Target, competence protein ComFB from Clostridia: MYAIYYFIVLNIIYAGDCKMEKTKKEYVLVNIAEELVRKKARELMADYDICKCEKCFLDVCAIVLNQSDAMYYTTEKGKLLQLLEATDYQFKTDLVVMILQAMKSVKENPKH

Starting antibody Fv: VH: EVKLVESEGGLVQPGSSMKFSCTASGFTFSEKDMAWVRQVPGKGLEWVANINKDGSKTDYLDSLKSRFIISRDNAKNILYLQMSSLKSEDTATYYCARQSVTGVFNYWGQGTTLTVSS VL: DIVMTQSQKFMSTSVGDRVSVTCKASQNVNYQLAWYQQKPGQSPKALIYSIEFRLSGVPDRFTGSGSGTDFTLTINNVQSEDLAYFCQQSHNGRSTFGGGTKLEIK

The site was largely helical. On the target, Leu44, Tyr48, Val96, Val97, Leu100 and Met103 offered hydrophobic surface, accompanied by acidic Glu43, Asp47 and Asp49 and by several lysines. The starting Fv engaged it mainly through CDR-H3 of the heavy chain (HC) and the region around CDR-L2 of the light chain (LC).

Binder residues are marked HC or LC and numbered sequentially along each chain; unmarked residues belong to the target. All structures and binding effects described here were predicted by computation, and none was measured.

## Variant 1: LC 49 and 56

LC Y49F removed the hydroxyl from a framework tyrosine that lay against Leu100, and LC S56Q lengthened a CDR-L2 residue whose backbone hydrogen-bonded to that of Asp47. Predicted affinity increased greatly over the start, making this variant the incumbent.

LC Phe49 now rested on Asp47 and Tyr48, while LC Gln56 kept the backbone bond and added a hydrogen bond to Lys52. Nearby, LC Ser50 met Leu100, LC Phe53 reached Met103, and LC Arg54 bonded backbone to backbone with Asp49. The whole loop probably sat more snugly, though neither mutation could be credited alone.

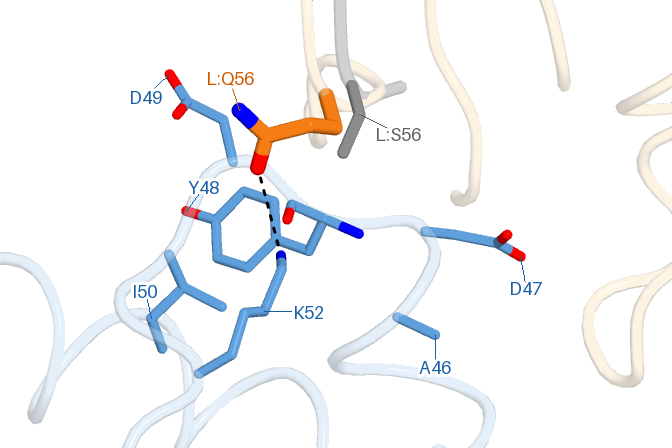
LC S56Q near target Asp47, Asp49 and Lys52, with the old side chain gray, the new one orange and the target blue. Each close-up shows one of several predicted models, with close polar atoms joined by dashes; the text follows the consensus of the predictions, so the two can differ.

## Variant 2: HC 53 and 101

HC K53D reversed a CDR-H2 charge that formed a salt bridge with Glu85 but sat near Lys39. HC V101M extended a CDR-H3 residue touching Leu44. The pair was superior by the score and was carried forward.

HC Met101 spread across Lys40, Glu43 and Leu44, and LC Tyr31 gained Val96. HC Asp53 exchanged the salt bridge for a like-charge approach to Glu85. The flexible methionine's broader packing may have outweighed that cost.

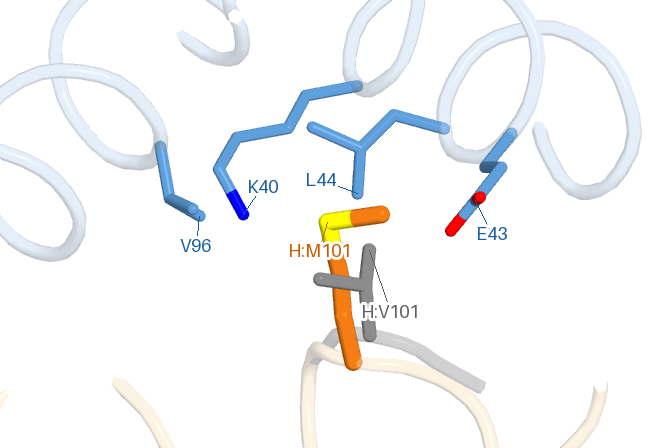
HC V101M with target Lys40, Glu43, Leu44 and Val96.

## Variant 3: LC 50 and 53

LC S50T added a methyl group beside Leu100, and LC F53Y added a hydroxyl to the ring covering Tyr48, Leu100, Met103 and Lys104. Predicted affinity decreased, so the incumbent stayed.

LC Thr50 still touched Leu100. LC Tyr53 hydrogen-bonded to the Leu100 backbone but lost Met103, and LC Tyr31 left Val96 and Leu100. The new polar bond apparently did not repay the disturbed hydrophobic fit.

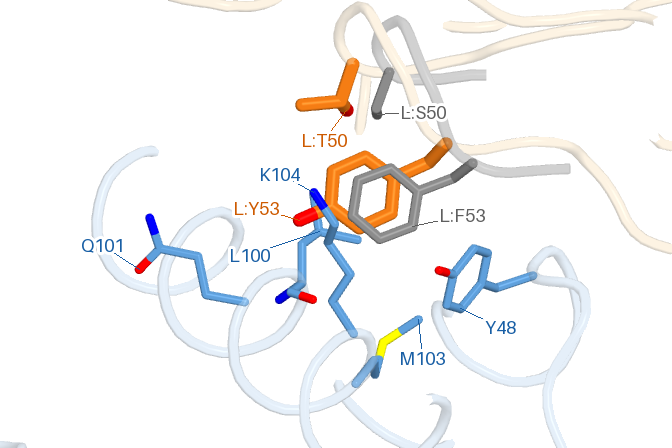
LC F53Y and LC S50T with target Tyr48, Leu100, Met103 and Lys104.

## Variant 4: LC 49 and 55

LC F49W enlarged the ring on Asp47 and Tyr48, while LC L55K put a charge on a residue that only grazed Asp47 and Asp49. By the score, the variant was far inferior and was dropped.

LC Trp49 added Leu44 and Leu100 to its contacts, but LC Lys55 formed no salt bridge. HC Ser100 lost its hydrogen bond to Asp47, and LC Tyr31 lost Val96 and Val97. The bulky indole may have won its contacts by displacing other parts of the interface.

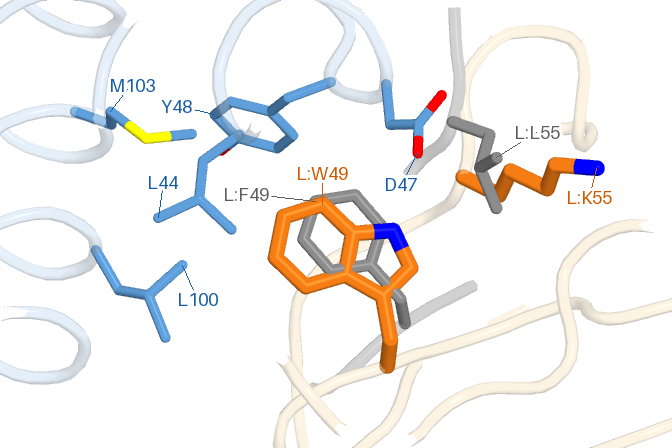
LC F49W and LC L55K with target Leu44, Asp47, Tyr48 and Leu100.

## Variant 5: HC 106 and LC 50

HC N106V replaced a CDR-H3 amide that hydrogen-bonded to Asp47, and LC S50D made the residue on Leu100 acidic. Predicted affinity decreased sharply, and neither mutation was kept.

HC Val106 touched Asp47 without bonding to it, and LC Asp50 remained against Leu100. Both pairings looked chemically mismatched, since each set a carboxylate against a nonpolar side chain that could not replace the water it displaced.

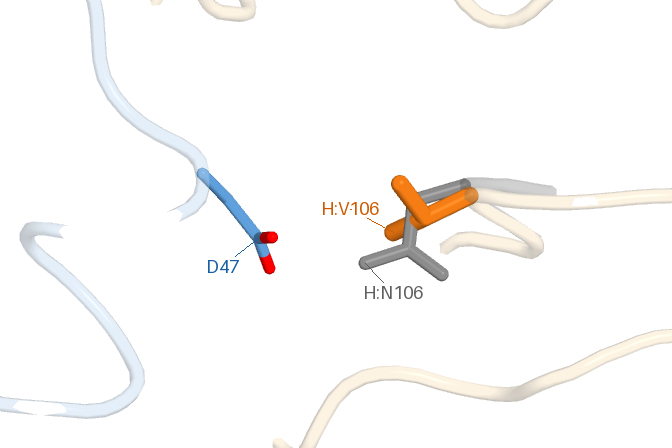
HC N106V beside target Asp47.

## Variant 6: HC 106 and LC 54

HC N106D turned the same partner of Asp47 into an acid. LC R54M removed an arginine that held Asp49 through a backbone bond and a salt bridge, although it lay near Lys107. The result was far inferior to the incumbent by the score.

HC Asp106 faced Asp47 with a like charge, and HC Ser100 also lost its bond there. LC Met54 merely brushed Asp47, Tyr48 and Asp49. Making the binder more negative at this acidic stretch probably cost more than any relief near Lys107 returned.

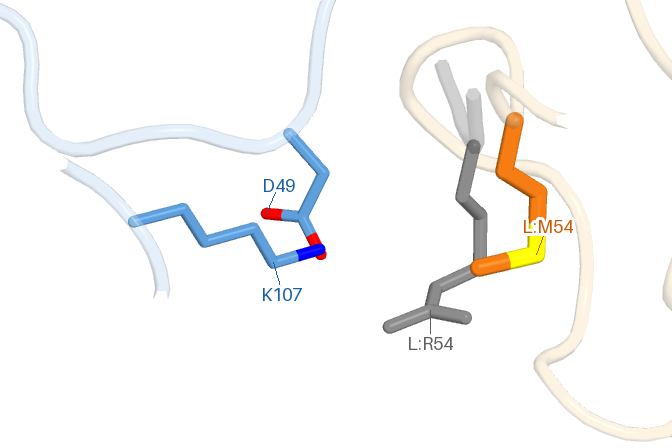
LC R54M with target Asp49 and Lys107.

## Variant 7: LC 53 and 56

LC F53L replaced the ring on Tyr48, Leu100, Met103 and Lys104, and LC Q56V replaced the glutamine bonded to Lys52 and the Asp47 backbone. A decrease in predicted affinity left the incumbent in place.

LC Leu53 no longer reached Met103, and LC Val56 kept only the backbone bond. Shorter reach and the missing amide plausibly accounted for the decline.

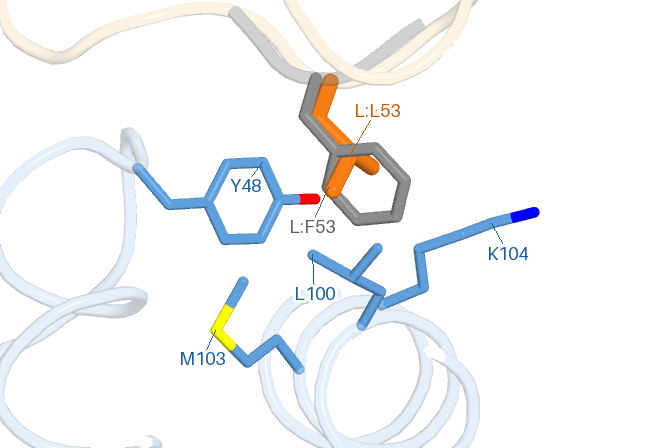
LC F53L with target Tyr48, Leu100, Met103 and Lys104.

## Variant 8: HC 100 and 104

Within CDR-H3, HC S100N altered a hydrogen-bond partner of Asp47, and HC V104A trimmed a residue with no persistent target contact. This variant proved superior by the score and became the incumbent.

HC Asn100 preserved the bond, HC Ala104 stayed out of steady contact, and HC Arg98 gained a salt bridge to Asp47. Either mutation might have helped the loop settle around that carboxylate.

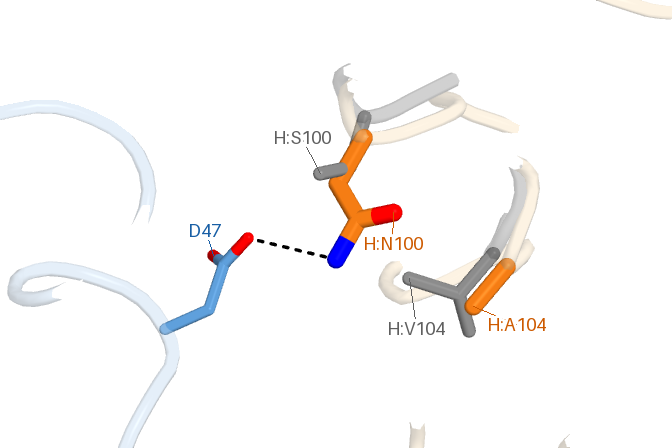
HC S100N and HC V104A with target Asp47.

## Variant 9: HC 107 and LC 31

HC Y107L changed a residue lacking any stable target contact, while LC Y31W enlarged the CDR-L1 ring lying over Val96, Val97 and Leu100. Predicted affinity was essentially unchanged, and the incumbent was retained.

LC Trp31 kept only Val97, and HC Leu107 found no partner. HC Arg98 lost its salt bridge as HC Asn106 packed against Asp47. The contacts did not explain why these losses cost so little, which cautioned against treating any of them as essential.

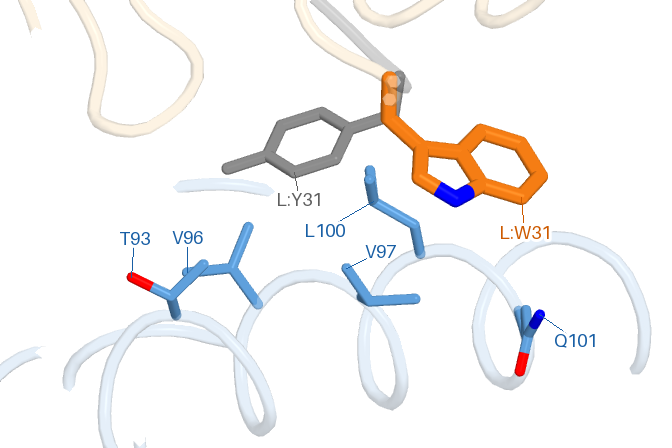
LC Y31W with target Val96, Val97 and Leu100.

## Variant 10: HC 106 and LC 50

HC N106Y and LC S50F put aromatic rings in place of the amide bonded to Asp47 and the serine touching Leu100. A large decrease in predicted affinity ruled the pair out.

LC Phe50 covered Val96, Val97 and Leu100, but LC Phe49 moved from Asp47 and Tyr48 to Leu100. HC Tyr106 leaned on Asp47 without a hydrogen bond, and the HC Arg98 salt bridge disappeared. Extra hydrophobic contact seemed a poor exchange for the polar network around Asp47.

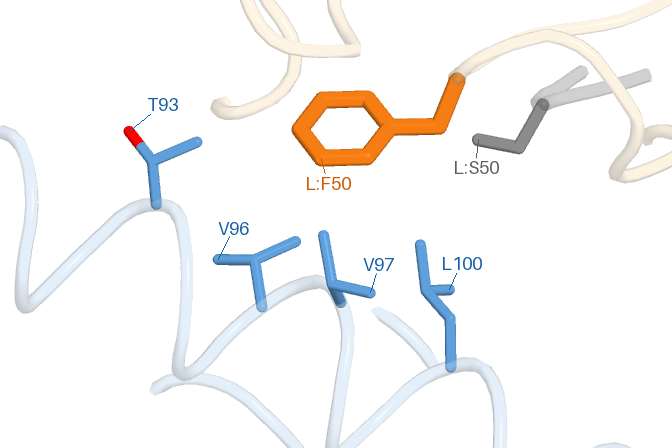
LC S50F with target Thr93, Val96, Val97 and Leu100.

## Variant 11: HC 101 and LC 52

HC M101Y replaced the methionine that by now spanned Lys40, Glu43, Leu44 and Val96. LC E52Y replaced a glutamate that lay along Lys104 and formed a salt bridge with it. The incumbent was far superior by the score.

HC Tyr101 gained a backbone hydrogen bond to Glu43 but lost Val96, and LC Tyr52 scarcely reached Lys104. Losing that charge pair and the methionine's fit probably mattered more than the gains, which included a salt bridge from HC Lys32 to Glu43.

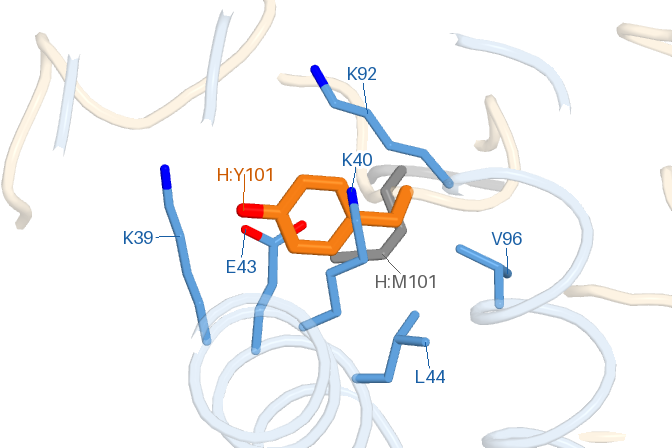
HC M101Y with target Lys40, Glu43, Leu44 and Val96.

## Variant 12: HC 32 and LC 50

HC K32E reversed a CDR-H1 charge that had no lasting target contact, and LC S50G removed the side chain on Leu100. Predicted affinity decreased, and both were set aside.

Neither new residue held a steady contact. The loss of serine packing offered the simplest explanation, although longer-range repulsion between HC Glu32 and the target's acids could have contributed.

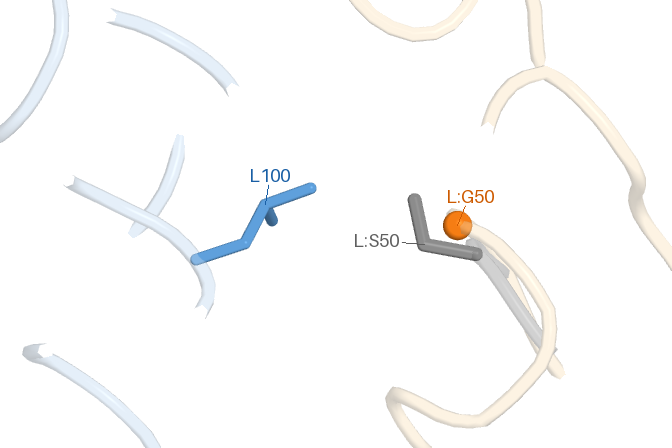
LC S50G beside target Leu100.

## Variant 13: HC 101 and LC 49

HC M101Q made the side chain on Lys40, Glu43, Leu44 and Val96 polar. LC F49I exchanged the ring on Asp47 and Tyr48 for a branched chain. The variant came out far inferior by the score and was discarded.

HC Gln101 hydrogen-bonded to Lys40 and Glu43 but gave up Val96. LC Ile49 retained only Tyr48, and HC Asn100 lost its bond to Asp47, although LC Leu55 now packed there. Bonds to charged groups must compete with water, so they likely returned too little to cover these losses.

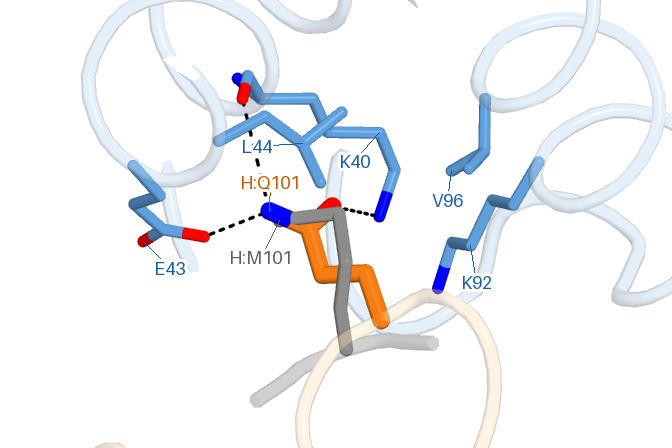
HC M101Q with target Lys40, Glu43, Leu44 and Val96.

## Variant 14: HC 100 and LC 49

HC N100Y replaced an amide bonded to Asp47, and LC F49W again enlarged the ring on Asp47 and Tyr48. Predicted affinity decreased steeply relative to the incumbent.

The binder shifted on the target, with LC Trp49 on Leu44, Val96 and Leu100 and HC Tyr100 just skimming Leu44. Asp47 lost its bonds to HC positions 98, 100 and 106. The added bulk probably could not fit the earlier arrangement.

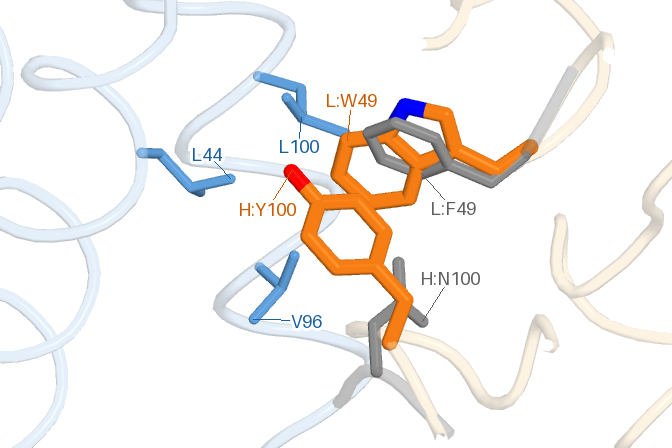
LC F49W and HC N100Y with target Leu44, Val96 and Leu100, the old binder superimposed on the new pose.

## Variant 15: LC 31 and 53

LC Y31G removed the ring on Val96, Val97 and Leu100, and LC F53I replaced the ring on Tyr48, Leu100, Met103 and Lys104. By the score, this variant was far inferior to the incumbent.

No reliable binding arrangement emerged, so new contacts could not be assigned. Removing both rings may have left too little to cover the hydrophobic surface.

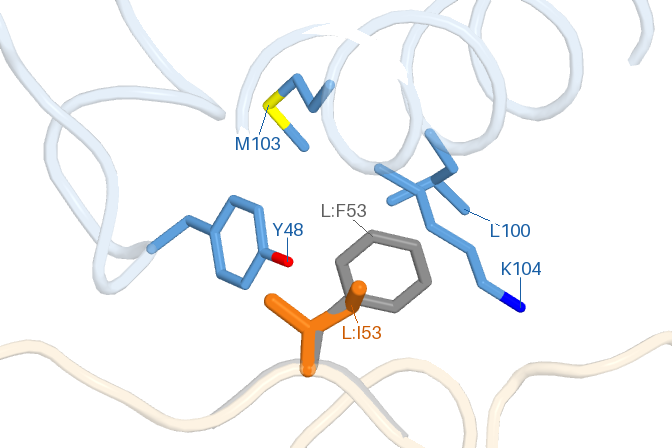
LC F53I with target Tyr48, Leu100, Met103 and Lys104, the variant superimposed on the earlier design's pose.

## The final design and the target's preferences

The best design was variant 8, which combined HC K53D, S100N, V101M and V104A with LC Y49F and S56Q. Its predicted affinity was far above that of the start, and its interface was modelled with confidence.

Final Fv: VH: EVKLVESEGGLVQPGSSMKFSCTASGFTFSEKDMAWVRQVPGKGLEWVANINDDGSKTDYLDSLKSRFIISRDNAKNILYLQMSSLKSEDTATYYCARQNMTGAFNYWGQGTTLTVSS VL: DIVMTQSQKFMSTSVGDRVSVTCKASQNVNYQLAWYQQKPGQSPKALIFSIEFRLQGVPDRFTGSGSGTDFTLTINNVQSEDLAYFCQQSHNGRSTFGGGTKLEIK

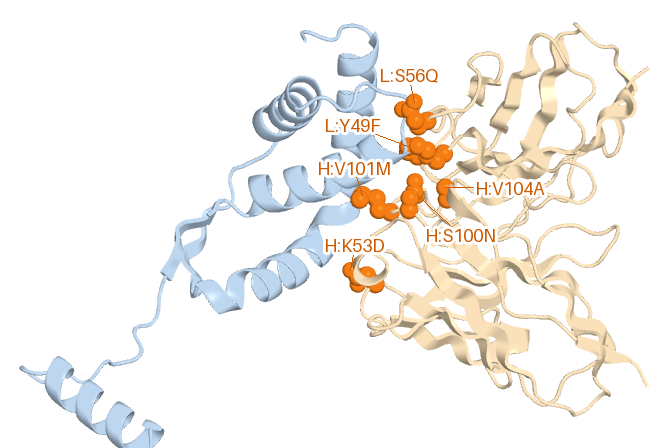
The final complex, with the target pale blue, the binder pale orange and the side chains that differ from the start as orange spheres.

Because mutations always came in pairs, preferences at single positions remained inferences. The predictions favored polar partners for Asp47, supplied by HC Asn100 and HC Asn106, with HC Arg98 adding an apparently dispensable salt bridge. They also favored designs that matched the other charges: LC Arg54 with Asp49, LC Glu52 with Lys104, and the LC Gln56 amide with Lys52.

On the hydrophobic surface, the predictions favored fit over bulk. That meant flexible methionine at HC 101, phenylalanine at LC 49 and LC 53, and a small serine at LC 50. At LC 31, either tyrosine or tryptophan appeared acceptable.

The choices they disfavored were acidic or hydrophobic replacements at HC 106, larger rings at LC 49, aromatics at HC 100, HC 101 or LC 50, and an acid against Leu100. Added contacts did not raise predicted affinity in any variant that gave up a hydrogen bond to Asp47.